# Interface edits in a nanobody modelled against an Enterobacterales nucleoside transporter

Target sequence: MKEGIYTVVFESSQQSVGEGVVVINNGRVHGGDMAFTIRGIMKRPVMELEVHYYNRDIPSVLGMEEDYWLEMSYREAGEGRYVFSGHVKGHPERMLKACAVFLTPLLK

Starting nanobody sequence: EVQLVESGGGLVQPGGSLTLSCAASGFTVSSYLMAWYRQAPGKKRELVAYILRLGFTGYMDSVKGRFTISRDNAKNSVYLQMNSLRAEDTAVYYCAKAGPGGYITPNDNYIYWGQGTLVTVSS

Structure prediction before any mutation:
């Protein structure tokens, strides 16, 4: 996955939708929004993303009340565009789909 | 005061088209994730289409290629162009604004909804 800053949209099996920003650097993904942080290592066939729910004043998009891990796979869907799909680890019914679109290269 | 007013619904034959409008006040539509949801009788409200702050759009699989979400920042409005309508598209359509944190979570009390506009697809 090309190193850079991406906008991300995500949809859940609970009909939730949201957007955020992630950074891909050195095979790692870091990101967050006003409720969560996301950290993980890009790998195939399945990657794990740590989700830290730090702002409990904002409702969870996946209905989780605590920190959780996502098990995700991804594929390139055009230049600078990646599609992710997966679920909360241990809760396969809590599914998430995301699309990341390249915005800006990293500083050198 | 945040308000969302949907309009443009009506009775249409299969294969027909409608344009739904969502007039917003109390906030700027380009500053939030905006979405259309629909609810058929006896069913749960489901996500139909969304438009991000940066203008990227997405759709549920059953409407891809038939529906187009757009917005007009000058009119502070969001639209849903519905083409090739089918009987299963019959529902009340709702415009939604993202709540705190920038999400739409339809089971949450923090989501701003309009009153809805009815679309009936029948021969």
């Amino acid at each position: 996955m090309k190193e850079g800053i991406y906008t991300v949209v995500f949809e859940s099996s609970q009909q939730s939708v949201g957007e955020g920003v992630v950074v891909i650097n050195n095979g790692r993904v870091h990101g967050g929004d006003m409720a969560f942080t996301i950290r993980g290592i890009m790998k195939r066939p399945v990657m794990e993303l740590e989700v830290h729910y730090y702002n409990r004043d904002i409702p969870s998009v996946l209905g989780m009340e605590e920190d959780y891990w996502l098990e995700m796979s991804y594929r390139e869907a055009g230049e600078g565009r990646y599609v992710f799909s997966g679920h909360v680890k241990g809760h396969p019914e809590r599914m998430l789909k995301a699309c990341a679109v390249f915005l800006t290269p990293l500083l050198k | 005061e945040v308000q969302l007013v949907e309009s443009g619904g009506g009775l249409v034959q299969p294969g027909g088209s409608l344009t739904l409008s969502c007039a917003a006040s109390g906030f700027t539509v380009s500053s939030y994730l905006m979405a259309w949801y629909r609810q058929a009788p006896g069913k749960k409200r489901e996500l139909v289409a969304y438009i991000l702050r940066l203008g990227f759009t997405g759709y549920m699989d059953s409407v891809k290629g038939r529906f187009t979400i757009s917005r007009d920042n000058a009119k502070n409005s969001v639209y849903l162009q519905m083409n090739s309508l089918r009987a299963e598209d019959t529902a009340v359509y709702y415009c939604a604004k993202a709540g705190p944190g920038g999400y739409i979570t339809p089971n949450d009390n923090y989501i701003y909804w309009g009153q809805g506009t009815l679309v009936t697809v029948s021969s």

The target was a nucleoside transporter from Enterobacterales, possibly a single domain of it. The site centred on the target strands carrying Thr7 to Glu11 and Gln15 to Glu19. Target Val101 lay on one side, and Asp33, Phe36 and a loop bearing Ile58, Pro59 and Val61 on the other. The nanobody met this surface with its three binding loops (CDR1 to CDR3) and its framework residues Tyr37 and Leu47.

Numbering is sequential along each chain and follows no antibody scheme. No binder was made or assayed; all structures and binding effects are predictions.

## 1. Leu54His

Binder Leu54, in CDR2, rested against target Thr7. After Leu54His, the binder was predicted to hold the target about as tightly as the starting design, and the edit was not kept. Histidine formed a hydrogen bond to Thr7, apparently an even trade for the nonpolar contact.

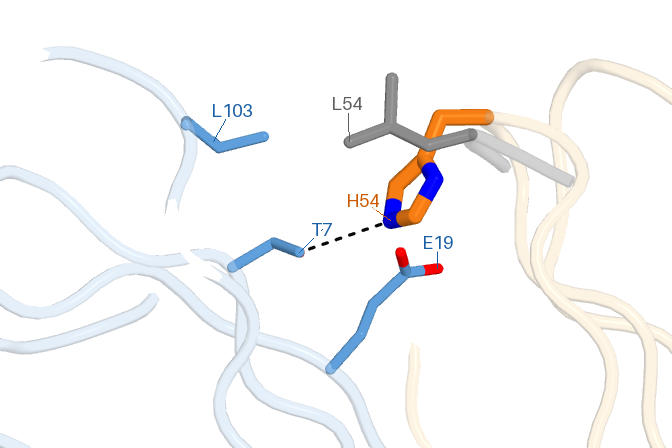
Leu54His, with the old side chain in gray, the new one in orange, and target Thr7, Glu19 and Leu103 in blue. Each close-up shows one of several predicted models, with close polar atoms joined by dashes; the text follows the consensus of the predictions, so the two can differ.

## 2. Leu33Asp/Tyr50Asp

Binder Leu33 (CDR1) covered target Val17, Gly18 and Glu19, while binder Tyr50 (CDR2) touched target Val9 and Val17 and hydrogen-bonded to Glu11. With both changed to aspartate, predicted recognition deteriorated sharply. No reliable pose emerged. Carboxylates probably suited neither the nonpolar valines nor the like-charged glutamates.

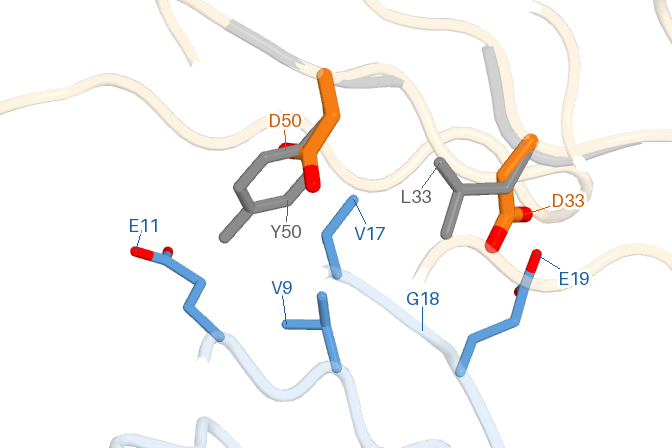
Leu33Asp/Tyr50Asp laid onto the earlier pose, beside target Val9, Glu11, Val17 and Glu19.

## 3. Leu54His/Tyr103Arg/Pro106Ser

Binder Leu54 touched target Thr7. In CDR3, Tyr103 contacted target Phe10, Gly18, Phe36 and Val61 and hydrogen-bonded to Asp33, and Pro106 met target Gln15. With the three edits, binding was expected to be comparable to that of the starting design, which was retained.

His54 hydrogen-bonded to Thr7. Arg103 formed a salt bridge with Asp33 and lay against target Phe36, Ile58 and Val61, while Ser106 only grazed the target. The new charge pair may have offset lost ring contacts.

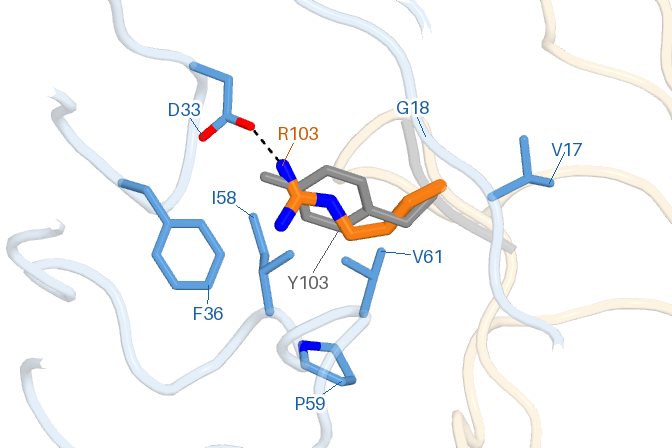
Tyr103Arg among target Asp33, Phe36, Ile58 and Val61.

## 4. Tyr103Arg/Pro106Ser

This mutant replaced only binder Tyr103, beside target Asp33 and Phe36, and binder Pro106, beside target Gln15. It was computed to be equivalent to the starting design and was not kept. Arg103 again paired with Asp33 and also bonded to the backbone of target Pro59, while Ser106 made little contact. The match with mutant 3 suggested that His54 had added little there.

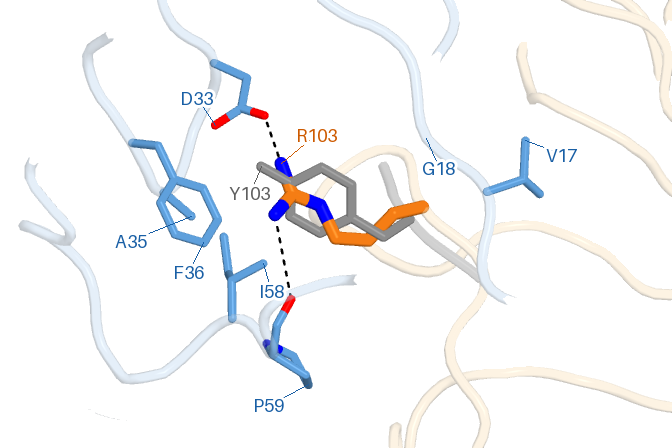
Tyr103Arg near target Asp33, Phe36, Ile58 and Pro59.

## 5. Pro106Gly/Ile111Asp

Binder Pro106 leaned on target Gln15, whereas binder Ile111 had no lasting target contact. After Pro106Gly/Ile111Asp, the predicted hold was far looser than that of the starting design. The complex could not be modelled with confidence. A flexible glycine or a new charge may have disturbed the shape of CDR3.

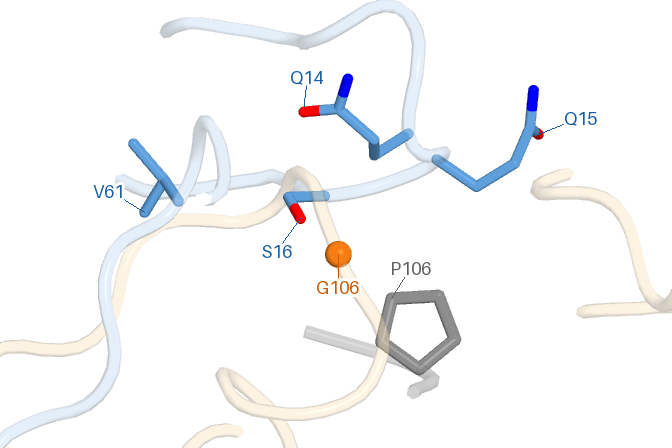
Pro106Gly laid onto the earlier pose, near target Gln14, Gln15 and Ser16.

## 6. Tyr103Trp/Ile104Lys

Binder Tyr103 hydrogen-bonded to target Asp33, and binder Ile104 lay against target Val17, sharing a backbone hydrogen bond with it. With tryptophan and lysine in their places, recognition was predicted to deteriorate greatly. No dependable pose was found. The larger ring may have crowded the site, or lysine may have brought charge against the nonpolar valine.

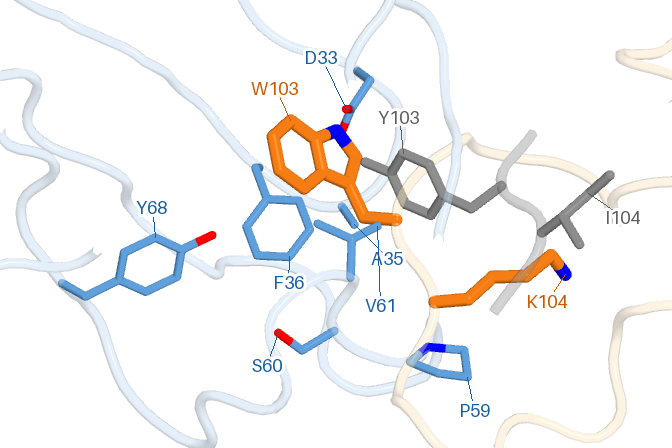
Tyr103Trp/Ile104Lys laid onto the earlier pose, near target Asp33, Phe36, Pro59 and Val61.

## 7. Pro100Met/Ile104Asn

Binder Pro100, in CDR3, made no steady contact, while Ile104 engaged target Val17. With Pro100Met/Ile104Asn, binding was expected to be poorer than that of the starting design. Met100 reached target Ile58. Asn104 kept the backbone bond to Val17 but lost the packing, and binder Thr105 shifted from target Val61 to Ser16. Loss of nonpolar contact at Val17 was a plausible cause, although neither edit was tried alone.

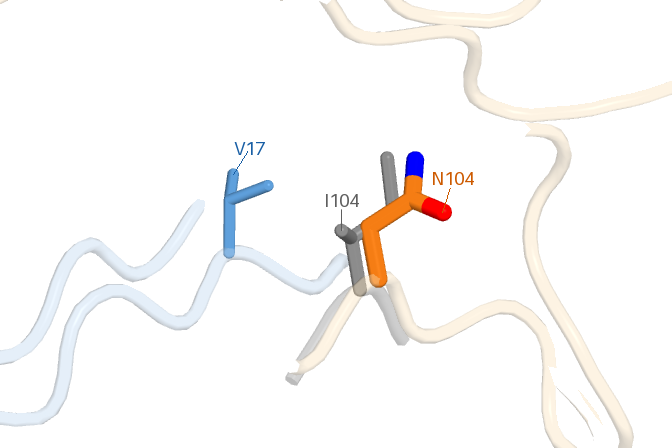
Ile104Asn opposite target Val17.

## 8. Tyr50Asp/Tyr103Phe

Binder Tyr50 covered target Val9 and Val17 and hydrogen-bonded to Glu11; binder Tyr103 made a similar bond to target Asp33. Against the starting design, the double mutant was computed to be far worse. Its placement was uncertain. As in mutant 2, aspartate probably fitted poorly beside Glu11, but removal of the Tyr103 hydroxyl could also have contributed.

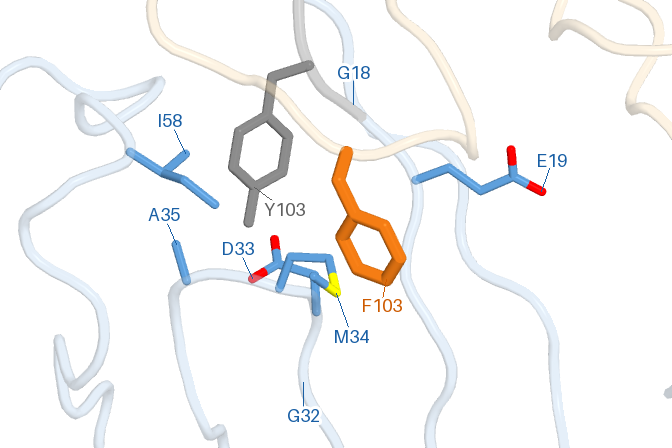
Tyr103Phe near target Gly18, Glu19, Asp33 and Ile58.

## 9. Phe56Leu/Tyr103Arg

Binder Phe56, in CDR2, touched target Thr7 and Val101, and binder Tyr103 sat by target Asp33 and Phe36. After Phe56Leu/Tyr103Arg, the binder was predicted to hold the target more tightly, and this became the best design so far.

Leu56 kept the Val101 contact. Arg103 formed its salt bridge with Asp33 alongside target Phe36, Ile58 and Val61, a setting suited to a charged tip on a long aliphatic stem. Arginine had brought no net gain in mutants 3 and 4, so the difference could have reflected Leu56, the retained Pro106, or both.

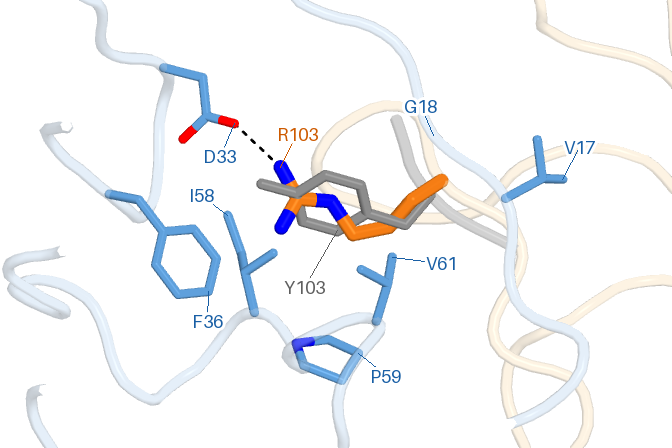
Tyr103Arg beside target Asp33, Phe36, Ile58 and Val61.

## 10. Leu33Tyr

Binder Leu33 lay across target Val17, Gly18 and Glu19. With tyrosine there, predicted recognition deteriorated relative to the best design so far. Tyr33 hydrogen-bonded to Glu19 but left Val17 and Gly18, and binder Arg53 lost its salt bridge to Glu19. The ring was probably too large to sit where leucine had.

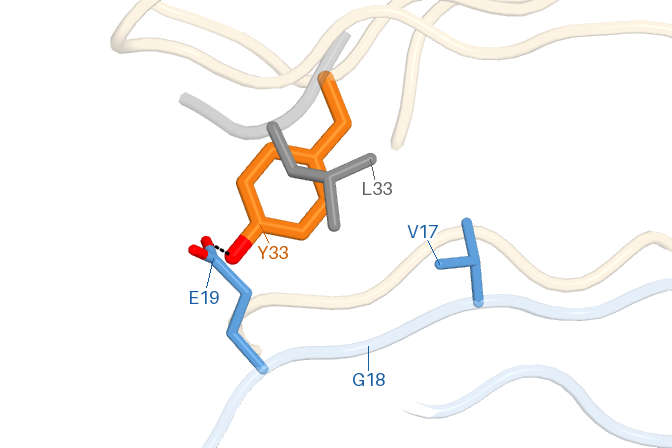
Leu33Tyr over target Val17, Gly18 and Glu19.

## 11. Leu33Arg/Leu52His/Arg103His

Binder Leu33 covered target Val17 to Glu19, binder Leu52 (CDR2) touched target Val9 and Glu19, and binder Arg103 paired with target Asp33. With all three replaced, binding was expected to be far poorer than for the best design so far. No trustworthy pose resulted. Possible causes included a long, charged side chain at position 33 and a shorter, mostly neutral one facing Asp33.

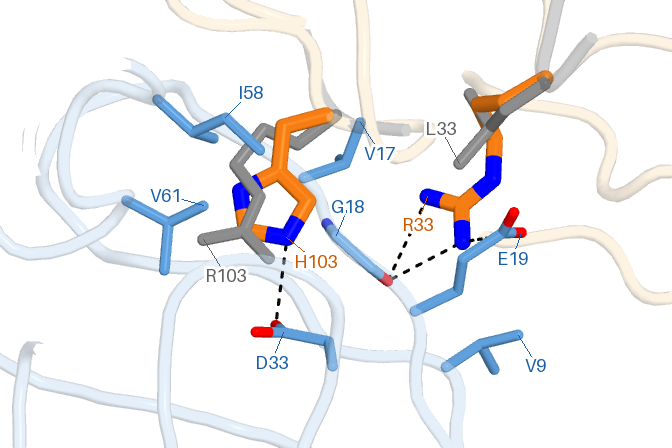
Leu33Arg and Arg103His with target Val17, Gly18, Glu19 and Asp33.

## 12. Thr105Val

Binder Thr105, in CDR3, rested on target Pro59 and Val61. Compared with the best design so far, the valine mutant was computed to bind better, and the edit was carried forward. Val105 kept both contacts, and binder Gly102 gained a backbone-to-backbone hydrogen bond with target Glu19. Exchanging a hydroxyl for a methyl group preserved the shape and probably matched this nonpolar loop more closely.

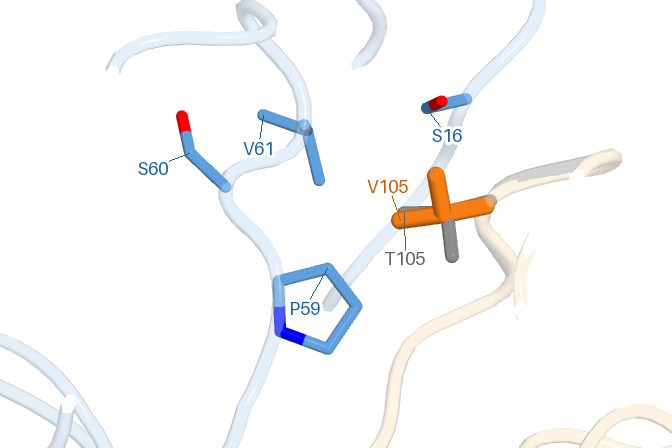
Thr105Val beside target Ser16, Pro59, Ser60 and Val61.

## 13. Leu52Asn

Binder Leu52 contacted target Val9 and Glu19. After Leu52Asn, the modelled binder held on about as tightly as the best design so far, which was retained. Asn52 gave up the packing for a hydrogen bond to Glu19, while binder Leu54 reached target Leu103 and binder Leu56 met target Val9 and Val101. These changes seemed to cancel.

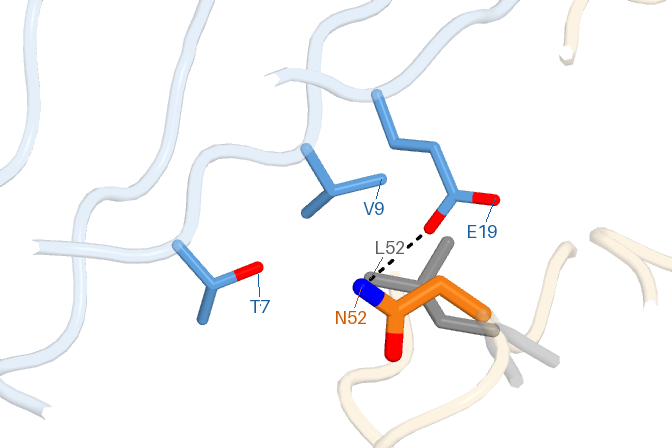
Leu52Asn near target Thr7, Val9 and Glu19.

## 14. Leu33Tyr/Leu52Thr

Binder Leu33 and Leu52 together covered target Val9 and Val17 to Glu19. With tyrosine and threonine substituted, recognition was predicted to deteriorate severely. Tyr33 kept the strand contacts, but Thr52 reached only Val9. Binder Tyr50 lost its Val9 contact and its bond to target Glu11, and binder Arg53 no longer lay against Glu19. The pair appeared to unsettle its neighbours.

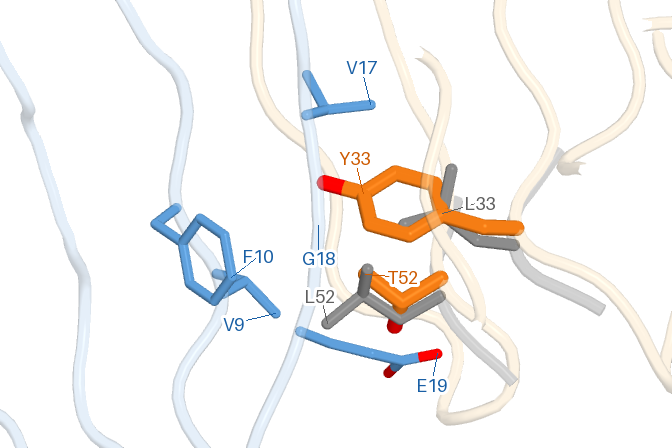
Leu33Tyr/Leu52Thr facing target Val9, Val17, Gly18 and Glu19.

## 15. Leu33Tyr/Leu52Gln/Asp108Trp

The same binder leucines, both touching target Glu19, were changed along with CDR3 residue Asp108, which touched target Pro59. With these edits, binding was expected to be much poorer than for the best design so far. The binder could not be placed reliably. Tyr33 was a suspect, given mutant 10, but the other edits could have added to the loss.

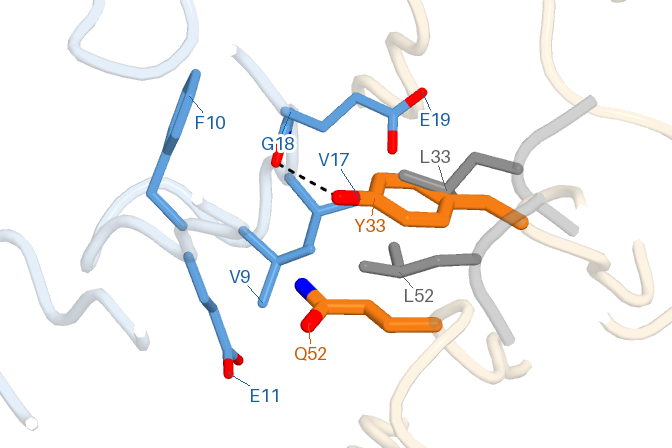
Leu33Tyr and Leu52Gln with target Val9, Glu11, Val17 and Glu19.

## 16. Leu52His/Gly102Gln/Arg103Ile

Binder Leu52 touched target Val9 and Glu19, Gly102 bonded to the Glu19 backbone, and Arg103 paired with target Asp33. The triple mutant was computed to be about equivalent to the best design so far and was not kept.

His52 retained leucine's contacts and added a hydrogen bond to Glu19. Gln102 touched Glu19 without the backbone bond, and Ile103 met target Ile58 and Val61 without a salt bridge. The charge pair thus seemed replaceable, perhaps because new contacts compensated.

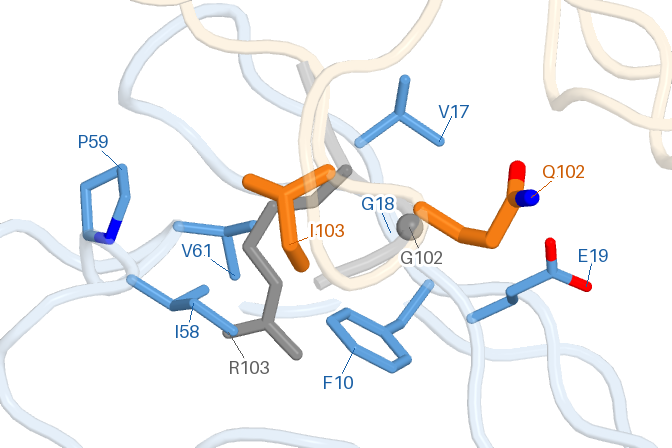
Gly102Gln and Arg103Ile near target Glu19, Ile58 and Val61.

## 17. Gly58Arg

Binder Gly58, in CDR2, had no persistent contact with the target. After Gly58Arg, the predicted hold was looser than that of the best design so far. Arginine only brushed target Val9, Glu11 and Cys99, and binder Leu54 lost contact with target Thr7. It probably added bulk without gaining a salt bridge in return.

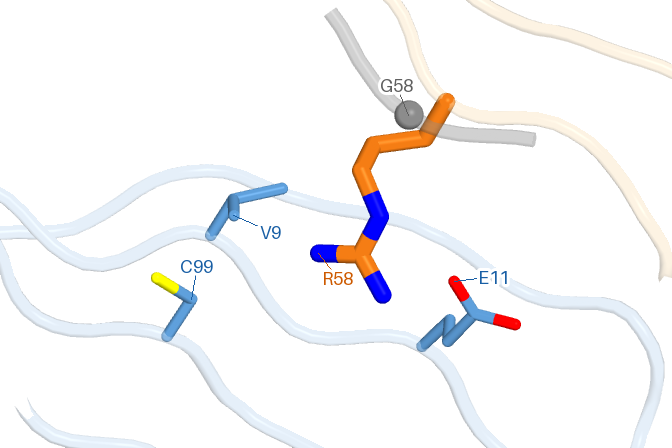
Gly58Arg near target Val9, Glu11 and Cys99.

## 18. Leu52Asn/Leu54His/Pro106Ser

Binder Leu52 touched target Val9 and Glu19, Leu54 touched target Thr7, and Pro106 touched target Gln15 and Ser16. With the three polar replacements, predicted recognition improved, and all were carried forward.

Asn52 hydrogen-bonded to Thr7 and Glu19 while staying against Val9. His54 also bonded to Thr7 and reached target Leu103, and Ser106 made a backbone hydrogen bond to Ser16. Binder Leu33 gained a backbone bond to Glu19, although binder Tyr50 parted from target Glu11. Each edit had appeared earlier without a net gain, suggesting that this network depended on their combination or on the edits already adopted.

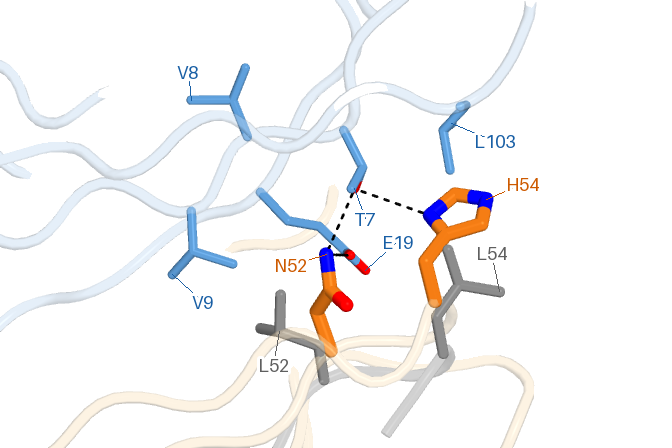
Leu52Asn and Leu54His beside target Thr7, Val9, Glu19 and Leu103.

## 19. Leu33Tyr/His54Val

Binder Leu33 now covered target Val9 and Val17 to Glu19, and binder His54 engaged target Thr7 and Leu103. Against the best design so far, the double mutant was computed to be far worse. Tyr33 lost Val9 and the backbone bond to Glu19, Val54 scarcely reached Thr7, and binder Gly102 lost its own bond to Glu19. Both edits plausibly weakened the hydrogen-bond network.

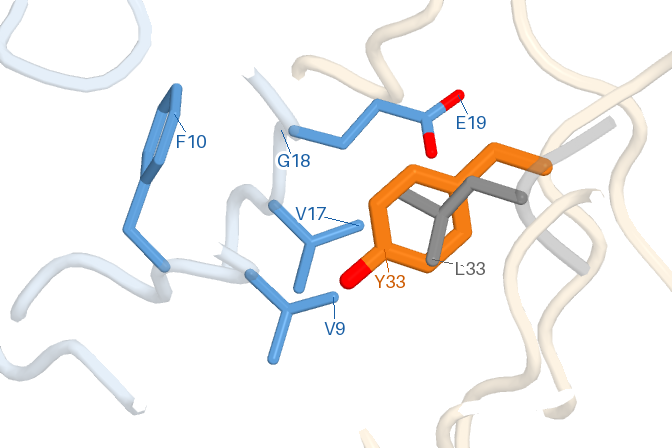
Leu33Tyr facing target Val9, Val17, Gly18 and Glu19.

## Final design and preferences of the site

Mutant 18 was the best overall. It carried Leu52Asn/Leu54His/Phe56Leu/Tyr103Arg/Thr105Val/Pro106Ser, had a confidently modelled interface, and was predicted to bind far better than the starting design.

Final sequence: EVQLVESGGGLVQPGGSLTLSCAASGFTVSSYLMAWYRQAPGKKRELVAYINRHGLTGYMDSVKGRFTISRDNAKNSVYLQMNSLRAEDTAVYYCAKAGPGGRIVSNDNYIYWGQGTLVTVSS

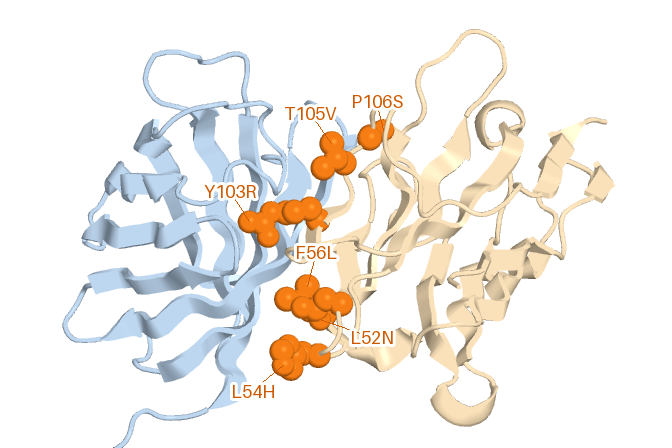
The final complex, with the target in pale blue, the binder in pale orange and the changed side chains as orange spheres.

At the centre of the site, the predictions favored nonpolar cover for target Val9 and Val17, supplied by binder Leu33, Tyr50 and Ile104. Backbone bonds joined binder Gly102 and Ile104 to target Glu19 and Val17. Binder Tyr37 and Leu47 held target Gln15, and binder Arg53 paired with Glu19, but these three positions were never varied.

Around that centre, the predictions favored valine at binder position 105, by target Pro59, the only gain traced to a single edit. Other preferences emerged in combination. Binder Leu56, by target Val101, came with Arg103, by target Asp33, although isoleucine was tolerated at 103 in one mutant. Hydrogen-bonding Asn52 and His54, facing target Thr7, came with a small serine at 106.

The predictions favored avoiding tyrosine at binder position 33 and arginine at 58. With less certainty, because the edits came in groups, they also argued against charge at 33, aspartate at 50, polar side chains at 104, and glycine at 106 together with aspartate at 111. Overall, they favored a close-fitting nonpolar centre bordered by polar partners for target Thr7, Glu19 and Asp33.